An arginine on an exposed loop was the most distinctive residue of this site, offering a binder both a positive charge and a long aliphatic stem. It belonged to the target, a bacterial Nbr1 FW domain-containing protein, possibly represented here by a single domain. Binding was never measured: every structure and effect described came from a structure prediction model.

Target sequence: MKTIKAIALGLIVASTVASTPATTALAASKSLDAEFRRSDIRMPTTMKAGQKYDVVIKVKNSGDIRWQGRQFRMKGKIRRSPSGAPAQREELTPDVDLVSVVNTGEVWDCHFSVHAPTWTGHYELQYSMAEGNNEFGDKVDVDVDVVGK

Starting design, a minibinder of 63 residues: LSDNYEFEYIIENAKFADGKEKPTAHVLIRVGDDIYNFFYDVDSFKDEEDLIEKAVKALELLL

Co-folded model of the target and the binder:
């Protein structure tokens, strides 16, 4: 007789535990995310002033939202430039709009042209994905030396 | 060949931002006052003619 009551309590506890839908909440979450790897940065570490360079940065869609449309882009900025250098963002770190579709887990091969500035010295660059002006996911730092010859 | 250009290349151990040095065909194409630089792994092309074709096609997408 006592054993039967313990089984009934066990069923009540199992029913209470079954009402916790934590996995459903996780499955409903969607995010923009991006992953860079050092092996995926095809940019020379030295550039000659005023010359143009064909470069590739690969980036993985590591989120659960598909990238589609030109609002998605690779953005770059100059974190540090040589003393006295004028602003060079659009030449050295152009915005590169996505013109294809990058599904979750896929890699975008971001090809672009870099116009090396004429002001020589050490530049520290940073790249990230963005939706419009809203950066998301990883950031990758890239160092480039611009030389006169 | 669609435009006047001056093509040259060297094989070098190019250093990239990923910290790797690899045997690389470093291509320079001069068009007017501009010099365009392209990098190809030495295993990515068969011969000089193939290298020129790849580089010229890549350049035409930029122009």
């Amino acid at each position: 007789m006592k054993t039967i009551k313990a089984i009934a309590l066990g069923l009540i506890v199992a029913s209470t535990v079954a009402s916790t839908p934590a996995t459903t909440a996780l499955a409903a979450s969607k995010s923009l995310d991006a992953e860079f790897r050092r092996s995926d940065i095809r940019m020379p570490t030295t550039m000659k002033a005023g010359q143009k360079y064909d470069v590739v940065i690969k980036v993985k869609n590591s989120g659960d939202i598909r990238w589609q449309g030109r609002q998605f882009r690779m953005k770059g900025k100059i974190r540090r430039s040589p003393s006295g250098a004028p602003a060079q963002r659009e030449e050295l770190t152009p915005d590169v709009d996505l013109v294809s579709v990058v599904n979750t887990g896929e890699v975008w091969d971001c090809h672009f042209s870099v116009h090396a500035p004429t002001w020589t010295g050490h530049y520290e660059l940073q790249y990230s994905m963005a939706e419009g002006n809203n950066e998301f996911g990883d950031k990758v730092d890239v160092d480039v030396d611009v030389v006169g010859k | 060949l669609s435009d006047n250009y001056e093509f040259e290349y060297i094989i070098e151990n190019a250093k990239f931002a990923d910290g790797k040095e690899k045997p690389t065909a470093h291509v320079l194409i001069r068009v007017g006052d501009d010099i365009y630089n392209f990098f190809y792994d030495v295993d990515s092309f068969k011969d000089e003619e193939d290298l020129i074709e790849k580089a010229v096609k890549a350049l035409e997408l930029l122009l």

The arginine was R42, in a target loop running from R38 to T45. Beside that loop lay a target strand, Q51 to D54, with H111, S113 and V142 nearby. The binder's first strand and the following turn ran along the loop, its third strand paired with the target strand through backbone hydrogen bonds, and its helix reached S113. All replacements were made in the binder. Each variant was built on, and compared with, the best design so far, called the template.

## Variant 1: positions 35 and 39

I35→Q and F39→Y together were predicted to be neutral, and the template was kept. Both positions lay on the binder's third strand. Glutamine at 35 rested against the target's Q51 and held the backbone hydrogen bond to its K52, just as isoleucine had. Tyrosine at 39 took over the phenylalanine's packing on the target's P44 and Y53. The tolerance probably reflected how little had changed: a backbone bond does not require a particular side chain, and tyrosine retains the aromatic ring.

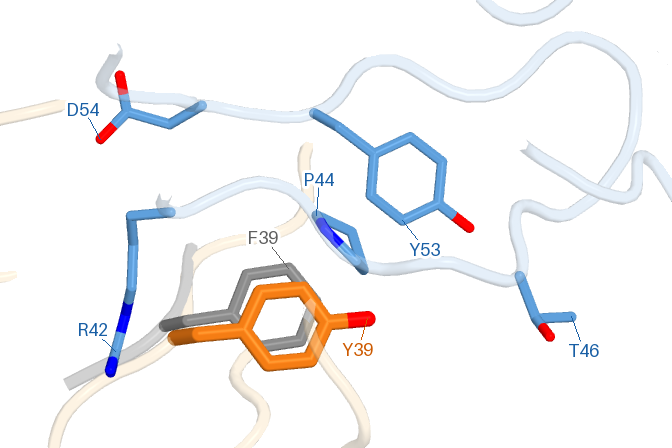
F39→Y near the target's R42, P44 and Y53, with the old side chain in gray, the new one in orange and target residues in blue. Each close-up shows one of several predicted models, with close polar atoms joined by dashes; some don't hold up in repeat predictions, and the text doesn't count them.

## Variant 2: position 16

F16→L ranked worse than the template. On the binder's first strand, F16 had lain across the target's R42, M43 and P44. Leucine still reached M43 and P44 but lost R42, and the binder shifted on the target. A flat aromatic ring can cover an arginine side chain in a way that a smaller, branched group cannot, so hydrophobicity alone seemed insufficient here.

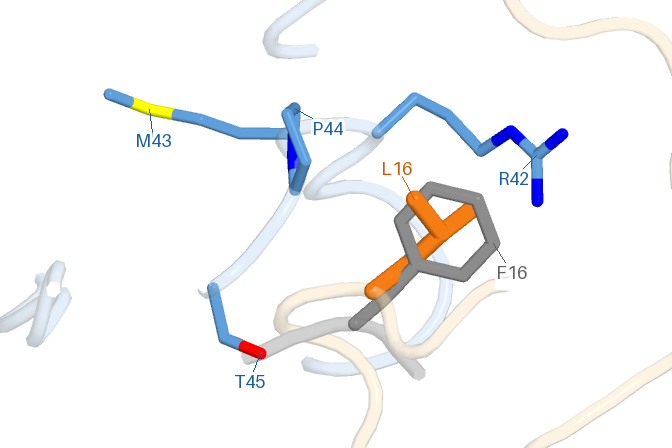
F16→L beside the target's R42, M43 and P44, with the old binder laid onto the new pose.

## Variant 3: position 37

N37→E was predicted to be strongly deleterious. The binder's N37 sat in the middle of the strand pairing, with backbone hydrogen bonds to the target's K52 and D54. It also bonded to Q51 and to the backbone of K52, and lay against Y53. With glutamate, the model could no longer place the binder reliably. Asparagine can both donate and accept hydrogen bonds, whereas the longer, charged glutamate only accepts them, which may have been a poor match so close to the target's backbone.

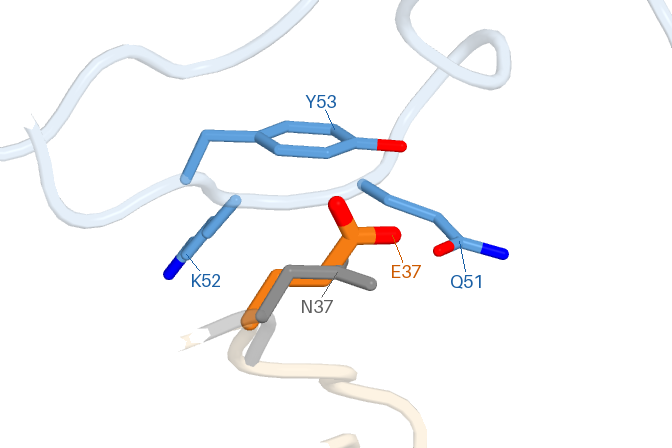
N37→E near the target's Q51, K52 and Y53, with the variant laid onto the template's pose.

## Variant 4: positions 16 and 35

With F16→Y and I35→S, predicted binding was greatly reduced. No dependable complex emerged, so there were no new contacts to inspect. Tyrosine added a hydroxyl to the ring that had covered the target's R42 to P44, while serine removed most of the side chain that had met its Q51. Serine also favors strands less than isoleucine does. Either replacement could have been responsible.

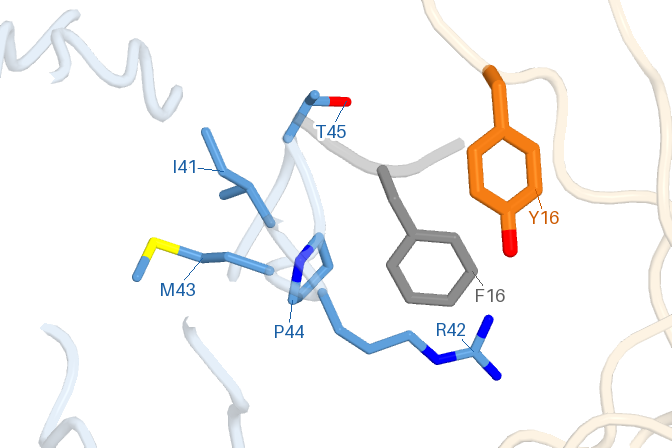
F16→Y beside the target's loop from I41 to T45, with the variant laid onto the template's pose.

## Variant 5: position 39

F39→G had a large negative predicted effect and left the binder's position uncertain. Glycine removed the ring that had spanned the target's P44 and Y53, linking the loop and strand halves of the site. It also made a binder strand more flexible. Since tyrosine had been tolerated here, the likely requirement was a large ring on a firm backbone.

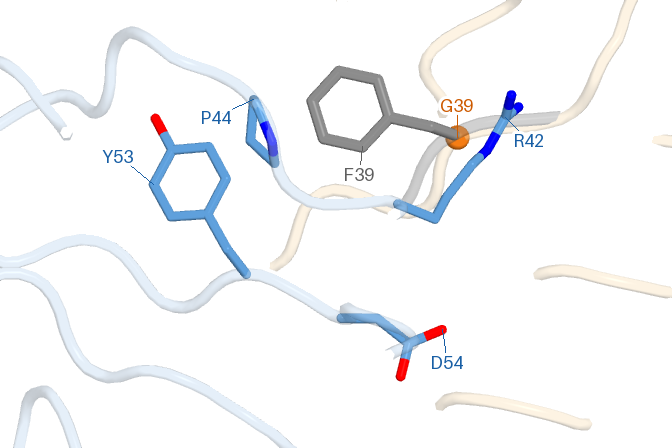
F39→G near the target's P44 and Y53, with the variant laid onto the template's pose.

## Variant 6: position 28

L28→I left predicted binding essentially unchanged and was not adopted. This position, on the binder's second strand, made no consistent contact with the target before or after. Exchanging similar hydrophobic side chains there apparently gave the interface nothing to respond to.

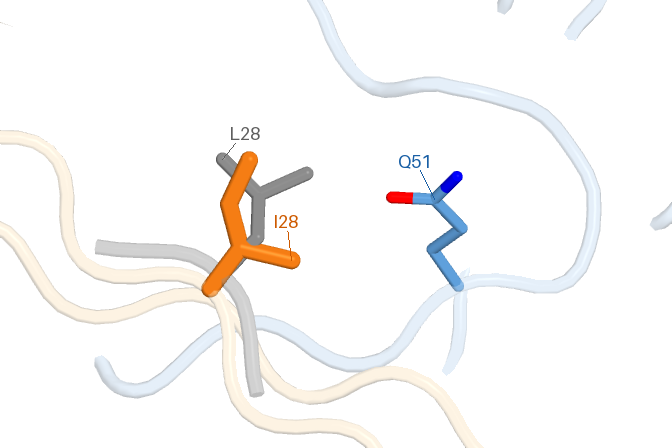
L28→I, shown with the target's Q51.

## Variant 7: position 37

N37→Y ranked far worse than the template, and the model settled on no convincing arrangement. A bulky ring now stood where a compact amide had fitted among the target's Q51, K52 and Y53. Together with the glutamate result, this suggested that there was little room between the paired strands for anything larger than asparagine, whether charged or not.

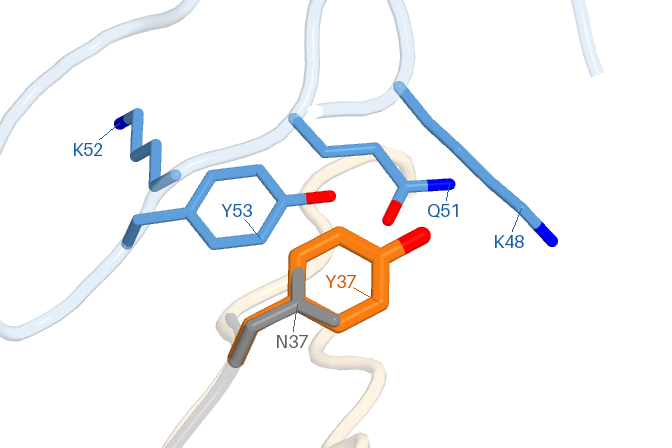
N37→Y near the target's Q51, K52 and Y53, with the variant laid onto the template's pose.

## Variant 8: positions 16 and 38

The variant carrying F16→I and F38→N was predicted to bind much more weakly. It lost both the ring over the target's R42 to P44 and the third-strand ring against its D54, and could not be positioned with confidence. Isoleucine may have shared leucine's shortcoming at 16, but the simultaneous polar replacement at 38 prevented any separate verdict.

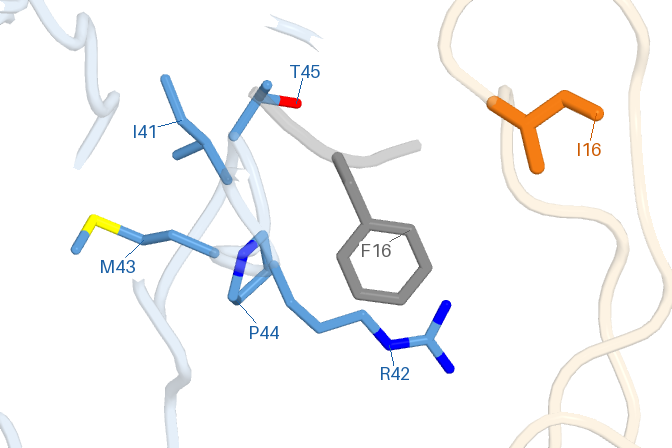
F16→I beside the target's R42, M43 and P44, with the variant laid onto the template's pose.

## Variant 9: positions 38 and 41

F38→Y with D41→S was predicted to be highly deleterious. In the template, the binder's F38 had touched the target's D54, and the binder's D41, in a loop after the third strand, had formed a salt bridge with the target's R42. The variant gave no reliable binding geometry. Serine could not supply that charge pairing, a plausible cost, although the added hydroxyl at 38 could not be excluded as a cause.

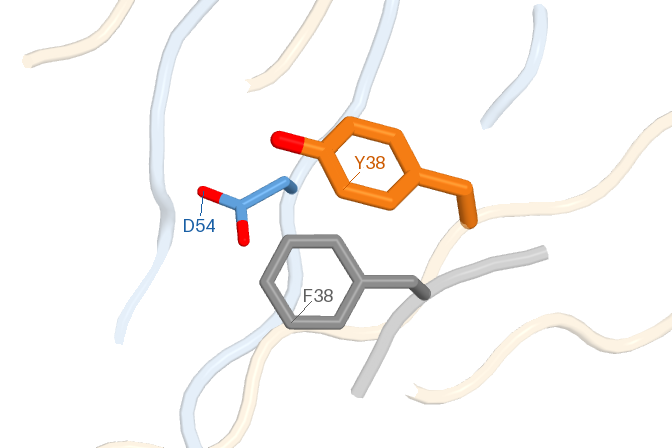
F38→Y, shown with the target's D54.

## Variant 10: positions 16 and 38

For F16→Y combined with F38→Y, the predicted effect was strongly negative. Both rings remained, yet the modelled complex became uncertain. At least one hydroxyl seemed unwelcome, either over the target's R42 to P44 or beside its D54, perhaps through crowding or burial without a partner. Neither had been tried alone, but tolerance of tyrosine at binder position 39 evidently did not extend to every phenylalanine.

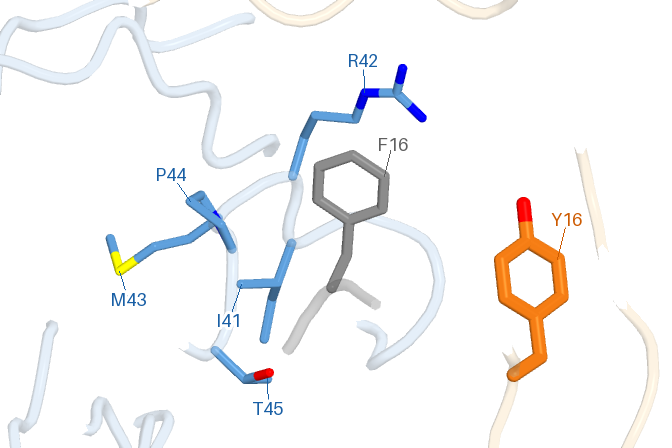
F16→Y near the target's R42, M43 and P44, with the variant laid onto the template's pose.

## Variant 11: positions 17 and 36

A17→V and Y36→Q together ranked far below the template. In the turn after the binder's first strand, valine preserved alanine's contact with the target's I41 and its backbone bond to M43, and added packing against M43 and V142. On the third strand, glutamine stayed against the target's K52, as tyrosine had, and gained a hydrogen bond to its S113. These apparent gains did not explain the outcome. A crowded turn or the loss of the aromatic ring were both possible causes.

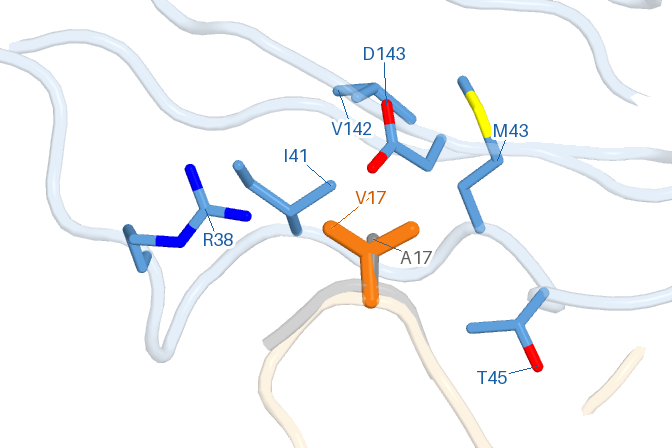
A17→V among the target's I41, M43 and V142.

## Variant 12: positions 38 and 41

Predicted binding was reduced by F38→M with D41→E. Methionine only grazed the target's D54, where phenylalanine had packed, although the binder's L62 now reached that residue. Glutamate maintained the salt bridge with the target's R42 and also lay against it. Because the charge pairing survived, thinner packing at 38 was a reasonable suspect, but the longer, more flexible acid might also have contributed.

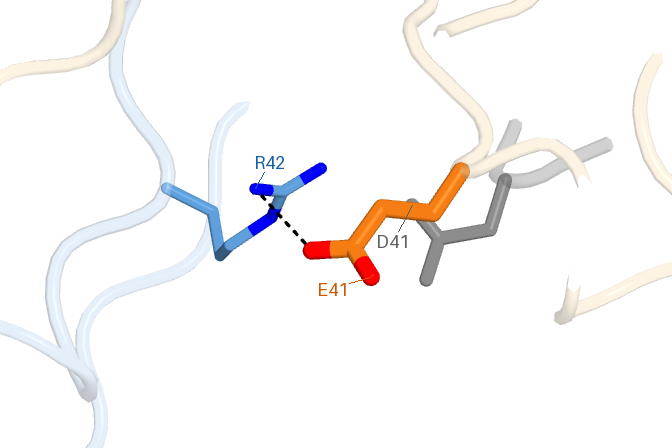
D41→E beside the target's R42.

## Variant 13: positions 28 and 58

L28→T with A58→K was predicted to be beneficial, and this variant became the template. Neither original residue had made a lasting contact with the target, and threonine at 28 made none either. Lysine, however, reached from the binder's helix to pack against the target's D54, form a salt bridge with it and hydrogen-bond to its H111. A long, positive side chain suited an acid that alanine could not reach. That was the likelier source of the gain, though it was not tested apart from L28→T.

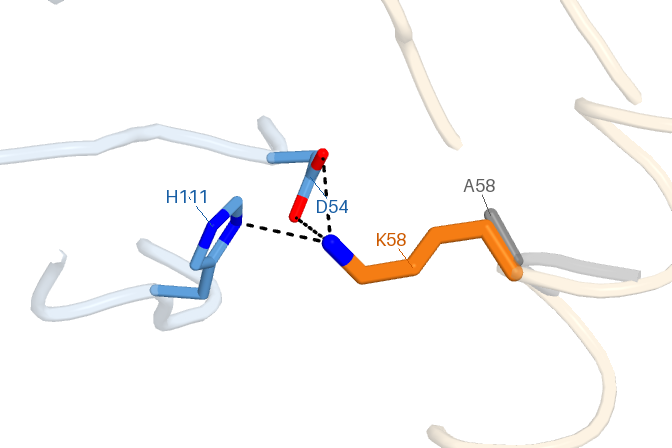
A58→K with the target's D54 and H111.

## Variant 14: positions 39 and 41

F39→N and D41→H ranked much worse than the new template, with no trustworthy placement of the binder. Asparagine withdrew the ring from the target's P44 and Y53, and histidine withdrew the negative charge facing its R42. The outcome agreed with earlier variants lacking one or the other feature, without showing which loss mattered more.

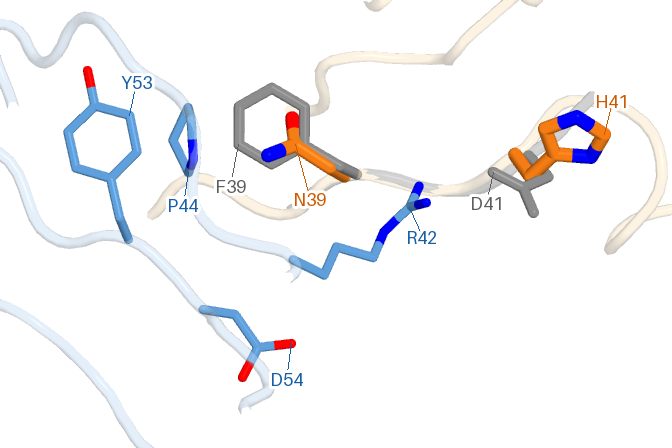
F39→N and D41→H near the target's R42, P44 and Y53, with the variant laid onto the template's pose.

## Variant 15: position 14

With A14→I, predicted binding was improved, and the replacement joined the template. Alanine on the binder's first strand had made no regular contact, and isoleucine just brushed the target's P44. Neighboring contacts changed too. The binder's F16 lost P44, while its D18 gained a hydrogen bond to the backbone of the target's I41 and settled against the target's D40, despite their like charges. Isoleucine favors strand conformations, so it may have helped by adjusting how this segment met the loop, as much as by its own light contact.

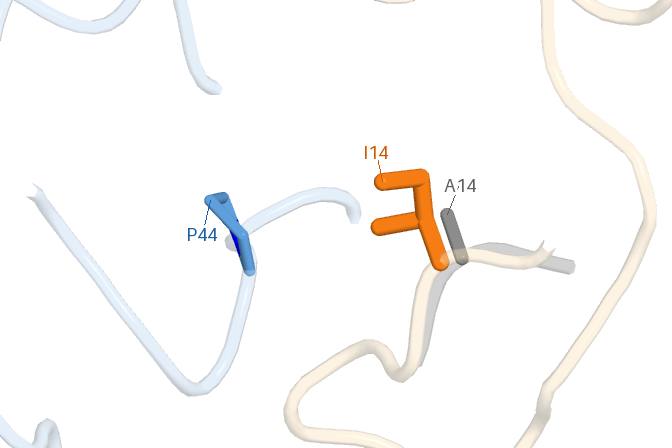
A14→I beside the target's P44.

## Variant 16: positions 24 and 52

The variant with T24→Q and I52→R was predicted to bind more tightly, and both replacements were carried forward. On the binder's second strand, glutamine formed a hydrogen bond with the target's R42, whereas the shorter threonine had made no stable contact. An amide oxygen is a natural acceptor for arginine. Position 52, on the binder's helix, had no persistent target contact as either residue. The new bond offered the more direct explanation, but an effect of the helix replacement on the binder's own fold remained possible.

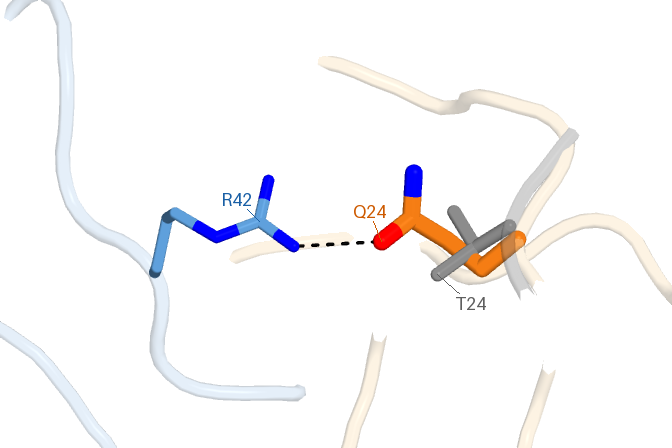
T24→Q with the target's R42.

## Variant 17: position 37

N37→T was predicted to be deleterious. Threonine preserved the backbone pairing with the target's K52 and D54, the hydrogen bond to Q51 and the contact with Y53, but lost asparagine's additional bond to the K52 backbone. The binder's helix also loosened: K58 no longer packed on the target's D54, nor L62 on its S113. A small polar residue thus appeared to fit where glutamate and tyrosine had not, while lacking the amide's full hydrogen bonding.

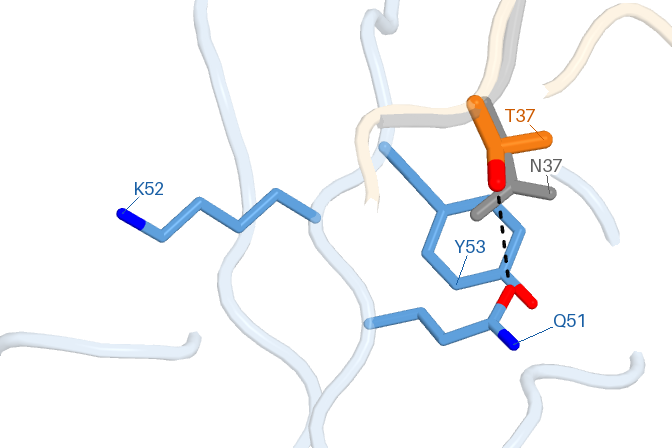
N37→T beside the target's Q51, K52 and Y53.

## Variant 18: positions 15 and 37

K15→E with N37→E had a severely negative predicted effect, and no well-defined complex was obtained. The binder's K15 had held the target's T45 through backbone hydrogen bonds, which glutamate could in principle also make. N37→E alone had already disrupted the starting design, so it was probably sufficient here, and little could be learned about position 15.

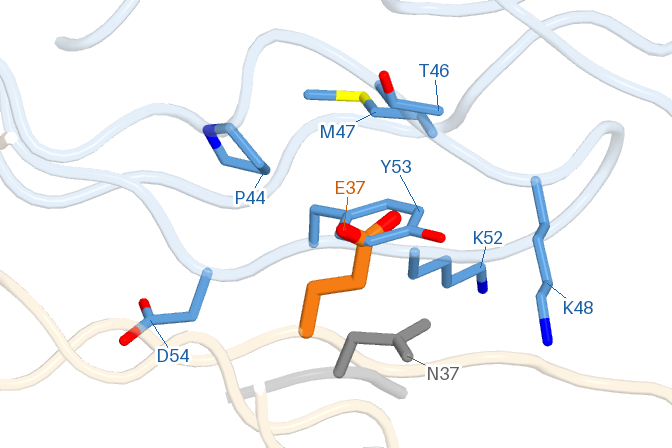
N37→E near the target's K52, Y53 and D54, with the variant laid onto the template's pose.

## Variant 19: positions 14 and 17

I14→V with A17→D ranked far worse. Valine barely reached the target's P44, against which isoleucine packed in this template, and the binder's F16 regained that contact. Aspartate kept the backbone bond to the target's M43 but gave up alanine's packing on I41. Instead it formed a salt bridge with the target's R38, touched V142 and bonded to the backbone of D143. The binder's D18 moved toward the target's R38, losing D40 and the bond to the I41 backbone. The new polar contacts apparently failed to offset this rearrangement, though the two replacements could not be separated.

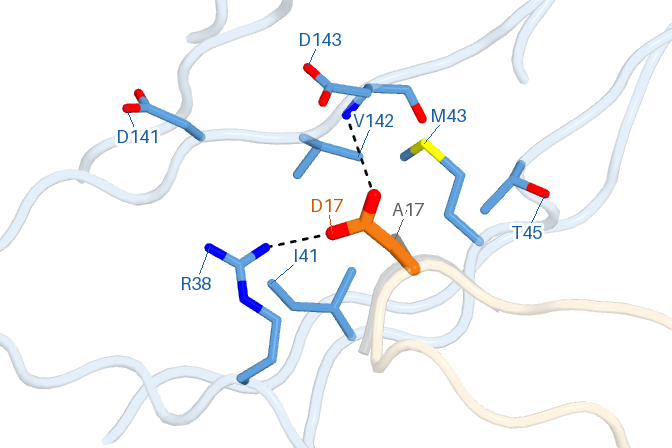
A17→D among the target's R38, I41, M43, V142 and D143.

## What the target wanted

The best design was variant 16, carrying A14→I, T24→Q, L28→T, I52→R and A58→K. It ranked far better than the starting design, and its interface was predicted with confidence.

Final design: LSDNYEFEYIIENIKFADGKEKPQAHVTIRVGDDIYNFFYDVDSFKDEEDLREKAVKKLELLL

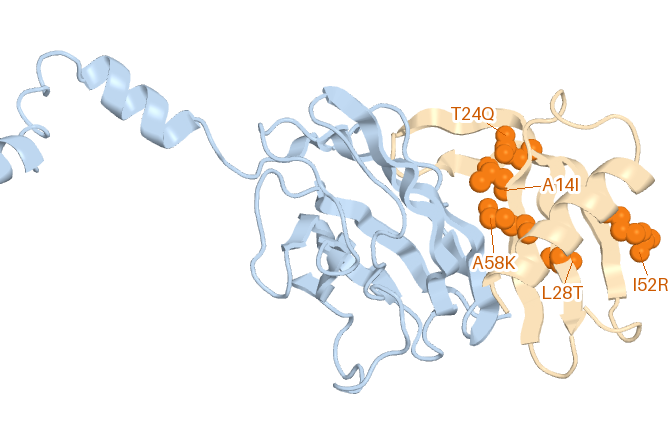
The whole final complex, with the target in pale blue, the binder in pale orange and side chains that differ from the start as orange spheres.

The predictions favored a binder that held both parts of the site by backbone hydrogen bonds: positions 15 and 17 on the target's T45 and M43, and positions 35 and 37 on its K52 and D54. Asparagine was preferred at binder position 37. Aromatic rings were favored at 16, as phenylalanine over the target's R42 and M43, and at 39, as phenylalanine or tyrosine over its P44 and Y53. Isoleucine at 14, beside P44, was also beneficial in the model.

Around that core, the better-ranked designs supplied complementary polar partners: aspartate at 41 and glutamine at 24 for the target's R42, and lysine at 58 for its D54 and H111. The evidence for these came from paired replacements, as did the case for keeping alanine at 17, tyrosine at 36 and phenylalanine at 38.

The predictions argued against enlarging position 37, removing the ring at 16 or 39 and, less directly, removing the acid at 41 or enlarging position 17. They also gave no reason to pursue new contacts for their own sake, since variants that gained them at the turn still ranked far worse.